The starting design was a nanobody of 120 residues, modelled with its CDR3 loop lying along a strand of the target and its CDR1 and CDR2 against a neighbouring helix. The target was a low molecular weight protein tyrosine phosphatase family protein from Betaproteobacteria. All structures were computed, and every effect came from comparing predicted interfaces, with nothing measured.

Target sequence: MPTDLINVLFICGKNRWRSQTAEQMFAGHPDIACASASLSHDVDVAVTGELLEWAELIFVMEPEHKDKLSDRFKDHLRGKRVVCLGILDHYKYMDPALVKLLRIKVPPHLPGGGQVY

Starting nanobody: QVQLQESGGGLVQPGGSLRLSCAASGSIFRIIGMGWYRQTPGNQRELVATISSKGTTNYADSLKGRFTISRENAENTVYLQMNSLKPEDTAIYYCKYMQIGDSRTLEIYWGQGTQVTVSS

Predicted structure:
Amino acid sequence: MPTDLINVLFICGKNRWRSQTAEQMFAGHPDIACASASLSHDVDVAVTGELLEWAELIFVMEPEHKDKLSDRFKDHLRGKRVVCLGILDHYKYMDPALVKLLRIKVPPHLPGGGQVY
Amino acid sequence: QVQLQESGGGLVQPGGSLRLSCAASGSIFRIIGMGWYRQTPGNQRELVATISSKGTTNYADSLKGRFTISRENAENTVYLQMNSLKPEDTAIYYCKYMQIGDSRTLEIYWGQGTQVTVSS
């Protein structure tokens, strides 16, 4: 097991279905630790300052999620890599179509240069 | 599993002080942070204060200066020192604990809550 993991946070806007699916899919990656959260306050896991401080690589699903994150959490994003996946809110948790999209779009940004699990 | 044990709540007069504590035990792995939230009847749970694994603190704007969050490194225990208490601080206070578990994914735990009542 590597001594240094890359801390990865997946963020949705309104619910946590896309981000939680990604968390579940990539939990087994040998070089990362991962979490998921939502920008909504009415969810079980909302984005917080301490989650953003922990994260080194942040995935958002839509461009407005990146804007909203920056507006609400100003300096917490300093030095963080933020990647937008371009995945719209059309999917429930573990939807096979969502899994297929995440399997294509996420690995190129992870350690190990795009390996798929 | 992680268990959270909260203590320190109770009845206090306006202007008084209380110190809440919350100890995390069980399957402790890589902590992300701990914090305190509060809830009044009919309202959503609101942020009071958080402290990250690096010691970075954050407070709700209206509470800054009266409340202090701190963490005991060796004991997985978070404290909330509440000074100059007001009747509007009356609420159930919940401890929150976040870690990356053995599966290397996020785990969040909440305490059962401790009542704080500020009344003359």

Numbering runs sequentially along each chain, without an antibody scheme. In CDR3, the binder's R104 and L106 formed backbone-to-backbone hydrogen bonds with the target's C34. The binder's I32, M98 and I100 covered a patch around the target's E50, L51 and W54, while S52 and T56 of CDR2 hydrogen-bonded to the target's E53. Each round mutated the current lead, initially this design, and all mutations were in the binder.

The first round, T50H+L106Y, sent predicted affinity sharply down and left no reliable pose. T50 in CDR2 had rested against the target's E50, and L106 against the target's A35 and L51. Both replacements brought rings that may have been too bulky, though their effects could not be separated.

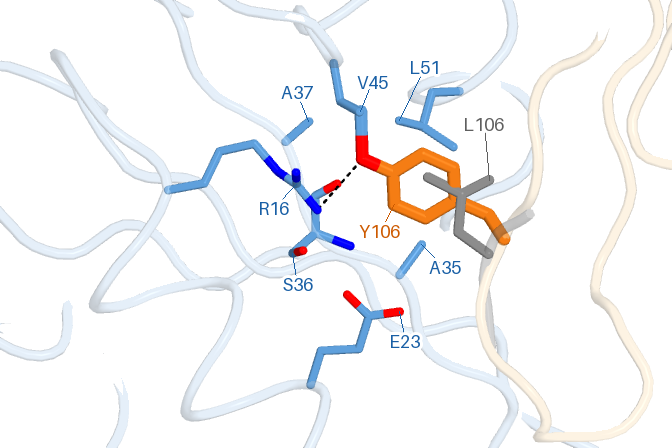
L106Y near the target's E23, A35 and L51, with the old side chain gray, the new one orange and target residues blue. Only one of the repeated predictions is pictured each time, with dashes for its possible hydrogen bonds; a bond that most other predictions lack is treated as absent in the text.

S52G+T105V+I108L ranked lower. Glycine removed the hydroxyl that had bonded to the target's E53, and in CDR3, L108 let go of the target's V45. V105 still lay against the target's E23 and A27, as threonine had. The binder's K96 gained a salt bridge to the target's E50, but contacts with the target's A33 and L51 disappeared, and the losses presumably outweighed the gain.

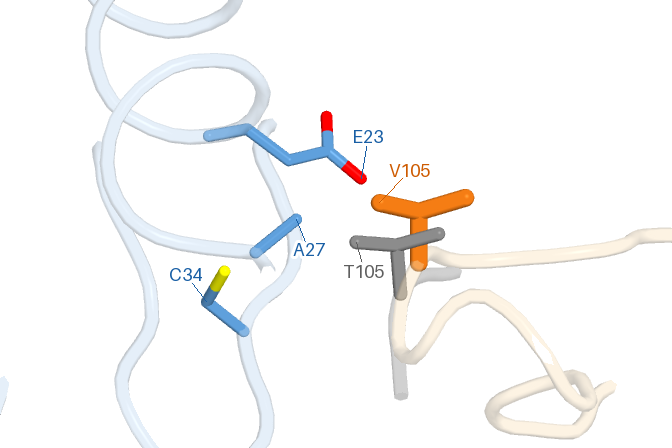
T105V beside the target's E23, A27 and C34.

With T105G+I108V, predicted affinity fell steeply, and the nanobody could not be placed with confidence. The mutations removed the side chain touching the target's E23 and A27 and shortened the one on the target's V45. A flexible glycine between the two residues bonded to the target's C34 may also have loosened that pairing.

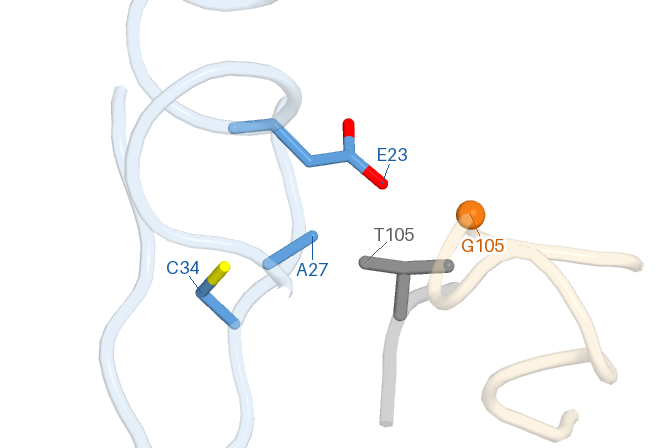
T105G with the target's E23, A27 and C34.

R104N+T105S left the ranking essentially unchanged, so the starting design remained the current lead. Arginine had reached the target's L5, P30 and A33 and bonded to the backbone of H29 and P30. Asparagine kept only the A33 contact and the backbone bond to the target's C34, while serine merely grazed the target's E23, A27 and C34. The arginine's long reach seemed dispensable.

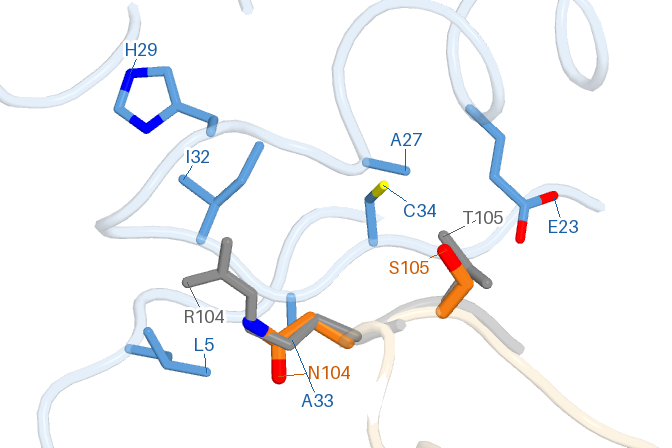
R104N+T105S among the target's L5, A27, A33 and C34.

Predicted affinity rose with N58E+M98L, and both mutations were carried forward. In CDR2, N58 had made no lasting contact, whereas the longer, acidic glutamate hydrogen-bonded to the target's H76. L98 stayed on the target's E50 but lost methionine's contact with L51. The binder's R104 also shifted from the target's P30 to the backbone of the target's I32. The new bond to histidine was a plausible source of the gain, though it was not tested alone.

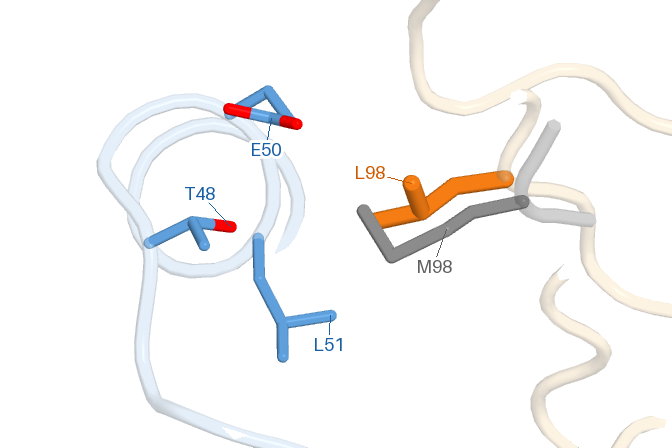
M98L next to the target's T48, E50 and L51.

F29Y+E58N+R104N ranked below the new lead. Position 29 in CDR1 had no stable contact with either ring. Returning to N58 broke the bond to the target's H76, and N104 gave up the target's L5, H29 and I32 while holding A33 and C34. Since R104N had been tolerated earlier, the lost histidine bond was the likelier cause.

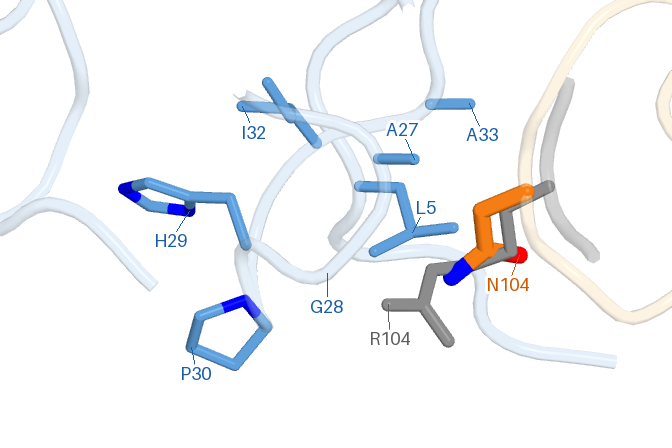
R104N near the target's L5, H29, I32 and A33.

For E58D+R104N, predicted affinity held about level, and the current lead stayed. Aspartate, although shorter than glutamate, still bonded to the target's H76. N104 again lost the bonds to the target's H29 and I32, but retained L5, A33 and C34. Set beside the previous round, this suggested that a carboxylate at 58 mattered more than arginine at 104.

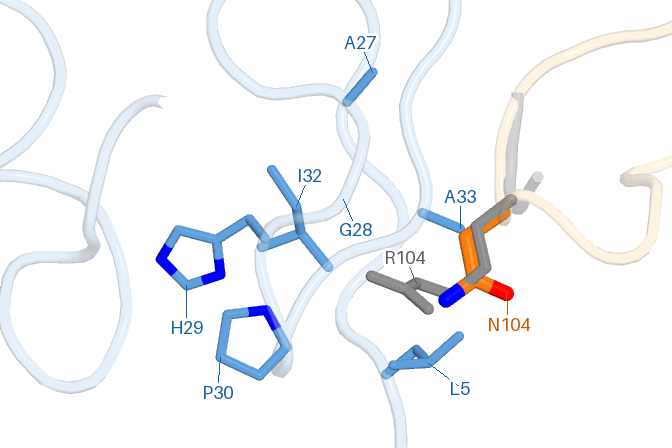
R104N with the target's L5, H29, P30 and A33.

S103T+I108V ranked higher and became the current lead. Residue 103 in CDR3 only brushed the target's A27, before and after, and valine touched the target's V45 more lightly than isoleucine had. These contacts did not explain the gain. Because I108V was tolerated here, glycine at 105 looked the more likely culprit in the third round.

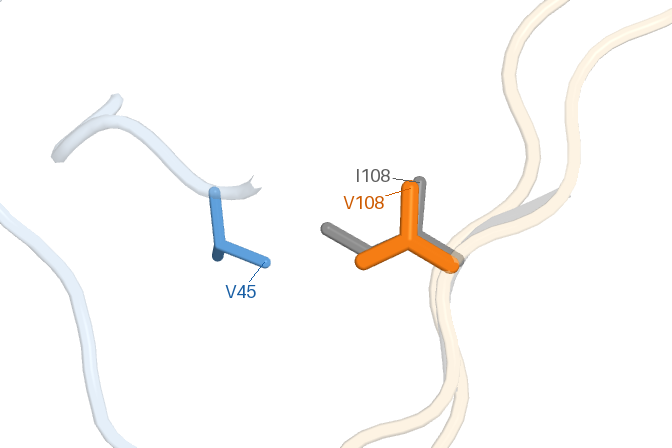
I108V opposite the target's V45.

Next came K54N+E58L, with a large drop in predicted affinity and no dependable pose. K54 in CDR2 had only skimmed the target's E53. In the model of this lead, E58 lay near the target's like-charged E50, so leucine might have relieved some repulsion, but it could not hydrogen-bond to the target's H76. Losing lysine's positive charge beside an acidic helix may also have hurt.

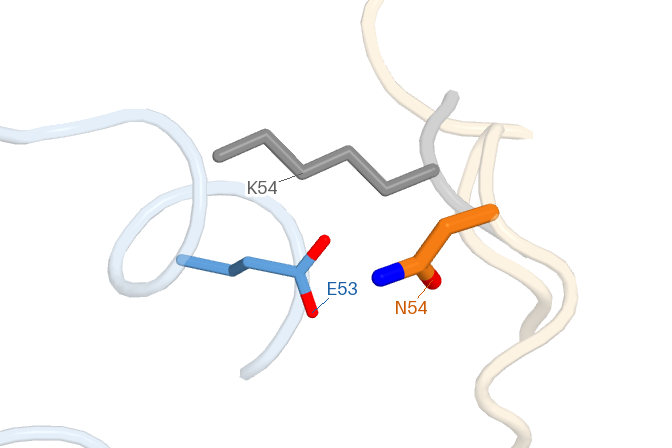
K54N beside the target's E53, with the variant laid onto the earlier design's pose.

R104F+L106I ranked far lower, and its placement was uncertain. It altered both residues whose backbones paired with the target's C34. Phenylalanine could not reproduce arginine's side-chain hydrogen bonds, although asparagine had managed without them. Its rigid ring, or isoleucine branching close to the backbone where leucine had fitted the target's A35 and L51, may have disturbed the pairing.

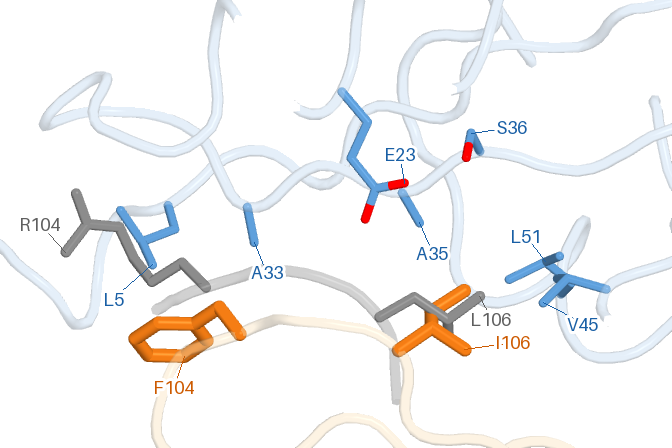
R104F+L106I among the target's L5, A33, A35 and L51.

F29Y+I31L+R104N raised predicted affinity, and all three mutations entered the current lead. Neither CDR1 position held a steady contact before or after. N104 kept the target's A33 and C34 and shed L5, H29 and I32, so no new contact accounted for the rise. Unlike the sixth round, this combination preserved E58 and included I31L, which perhaps influenced the shape of CDR1.

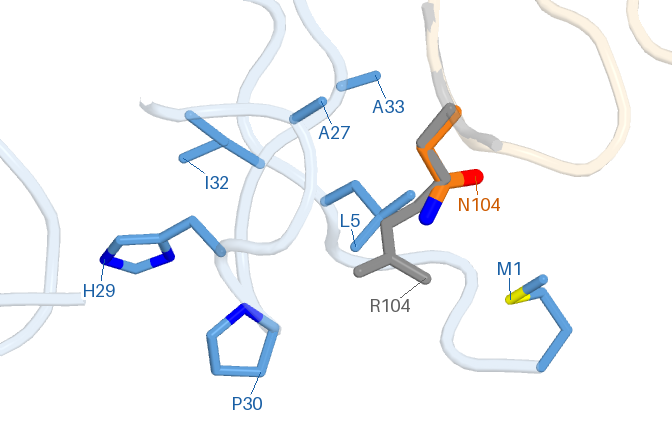
R104N near the target's L5, H29, I32 and A33.

The ranking fell a long way with G33L+T103I+L106F, which produced no trustworthy pose. G33 in CDR1 had just touched the target's E50, and T103 the target's A27. All three side chains grew, and a leucine in glycine's place or a ring against the target's A35 and L51 could each have crowded the interface.

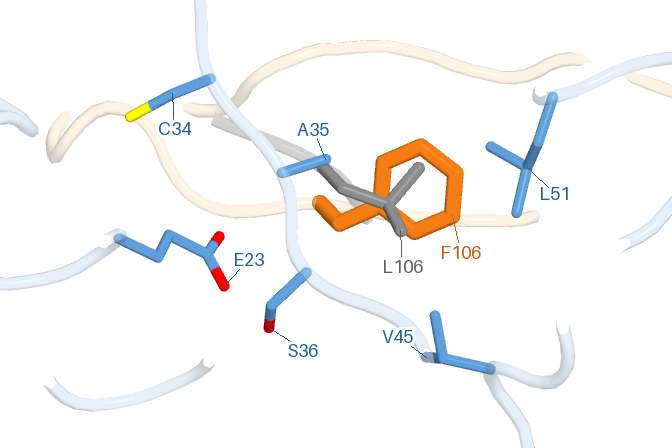
L106F with the target's C34, A35, V45 and L51.

E58N+N104R lowered predicted affinity. Arginine recovered the contact with the target's L5 and the bonds to the backbone of the target's H29 and I32, and the binder's K54 settled onto the target's E53. N58, however, kept only a faint touch on the target's H76. The added contacts apparently did not make up for the missing hydrogen bond.

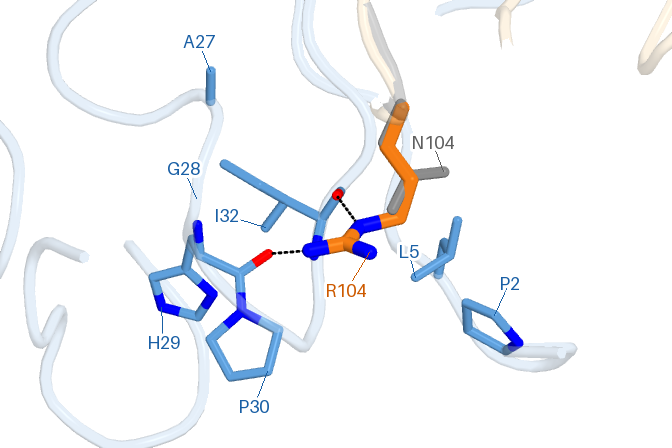
N104R near the target's L5, H29 and I32.

T50D+K96Y+N104A ranked much lower, with no convincing pose. In the current lead, T50 rested on the target's E50 and K96 in CDR3 formed a salt bridge with it. The mutations removed that positive partner and placed another negative charge nearby, a likely source of repulsion. Alanine also trimmed the side chain on the target's A33, and its share in the fall was unknown.

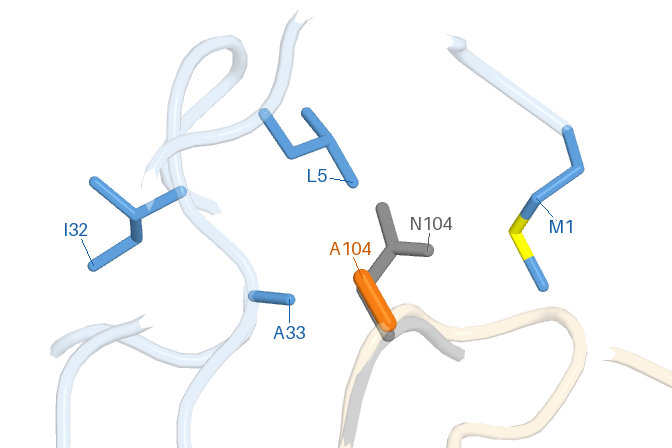
N104A beside the target's L5, I32 and A33.

Predicted affinity declined with T56S+V108I. Serine kept threonine's hydrogen bond to the target's E53, and isoleucine sat on the target's V45 as valine had. The one new feature was that the binder's E58 came close to the target's E50. That repulsion may have contributed, but the contacts at the mutated positions offered no explanation.

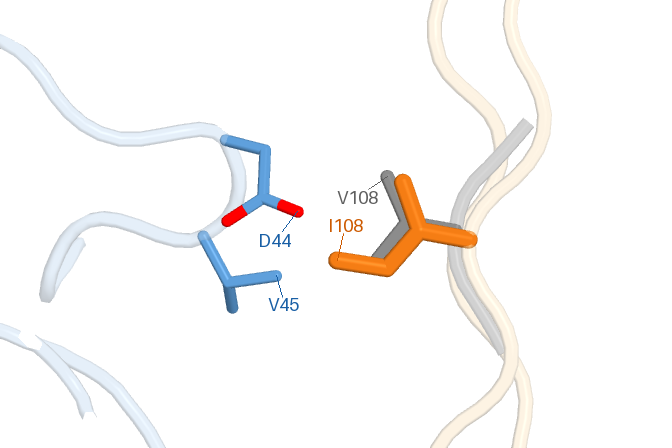
V108I next to the target's D44 and V45.

S52L+E58N+N104G fell far down the ranking, and no pose could be relied on. Leucine had no hydroxyl for the target's E53, and asparagine had not bonded to the target's H76 in earlier models. Glycine removed the side chain on the target's A33 and added flexibility at the C34 pairing. Three anchors were probably weakened together.

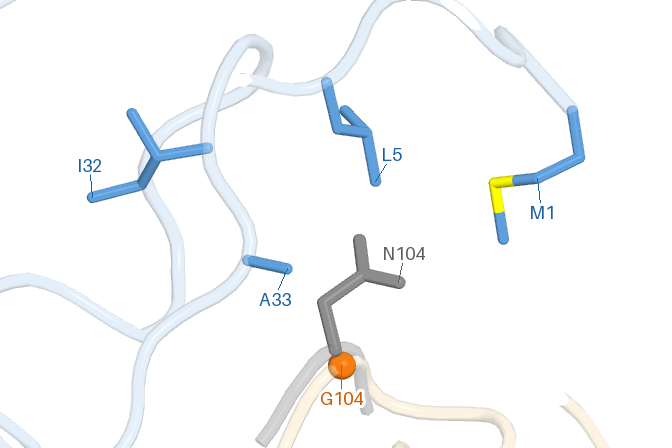
N104G near the target's L5, I32 and A33, with the variant laid onto the earlier design's pose.

I100N+N104S+L106V brought a steep loss of predicted affinity and an unresolved pose. I100 in CDR3 had lain against the target's W54, a hydrophobic surface poorly suited to asparagine. Serine shortened the side chain at the target's A33, and valine may have fallen short of the target's A35 and L51. The damage could not be assigned to any one mutation.

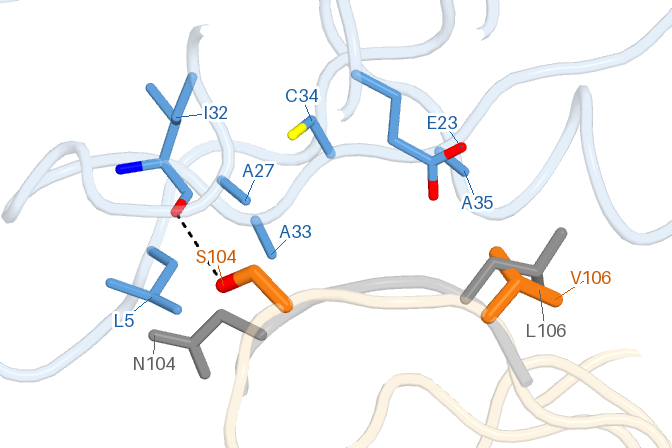
L106V+N104S among the target's E23, A33, C34 and A35.

The best design was therefore the lead from the eleventh round, carrying F29Y+I31L+N58E+M98L+S103T+R104N+I108V. It ranked far higher than the start, with a confidently predicted interface.

Final nanobody: QVQLQESGGGLVQPGGSLRLSCAASGSIYRLIGMGWYRQTPGNQRELVATISSKGTTEYADSLKGRFTISRENAENTVYLQMNSLKPEDTAIYYCKYLQIGDTNTLEVYWGQGTQVTVSS

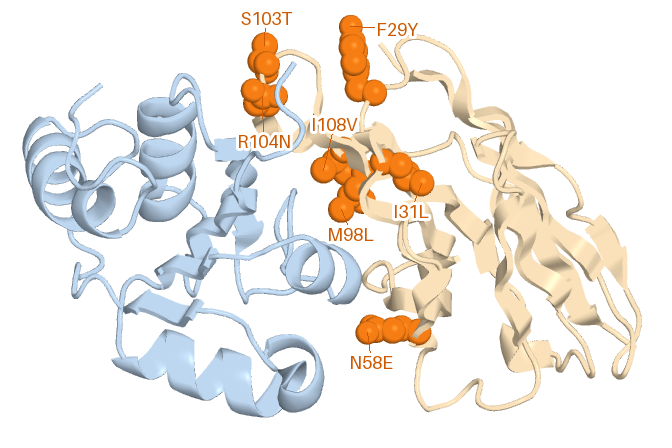
The final complex, with the target pale blue, the binder pale orange and the side chains that differ from the start as orange spheres.

Taken together, the predictions favored a binder that paired its CDR3 backbone with the target's C34 through positions 104 and 106. Asparagine sufficed at 104, with threonine at 105 on the target's A27 and leucine at 106 on A35 and L51. Every variant replacing that leucine ranked far lower, though each carried other mutations. The favored design also kept hydrophobic side chains at binder positions 32, 98 and 100 over the target's E50, L51 and W54, and valine at 108 on the target's V45.

Around the acidic helix, the predictions favored hydroxyls at binder positions 52 and 56 for the target's E53, threonine at 50 and lysine at 96 for the target's E50, and a carboxylate at 58 for the target's H76. With the caution that mutations always came in groups, they argued against neutral residues at 58, an acid at 50, added bulk at 33 or 52, a polar residue at 100, and glycine at 104 or 105.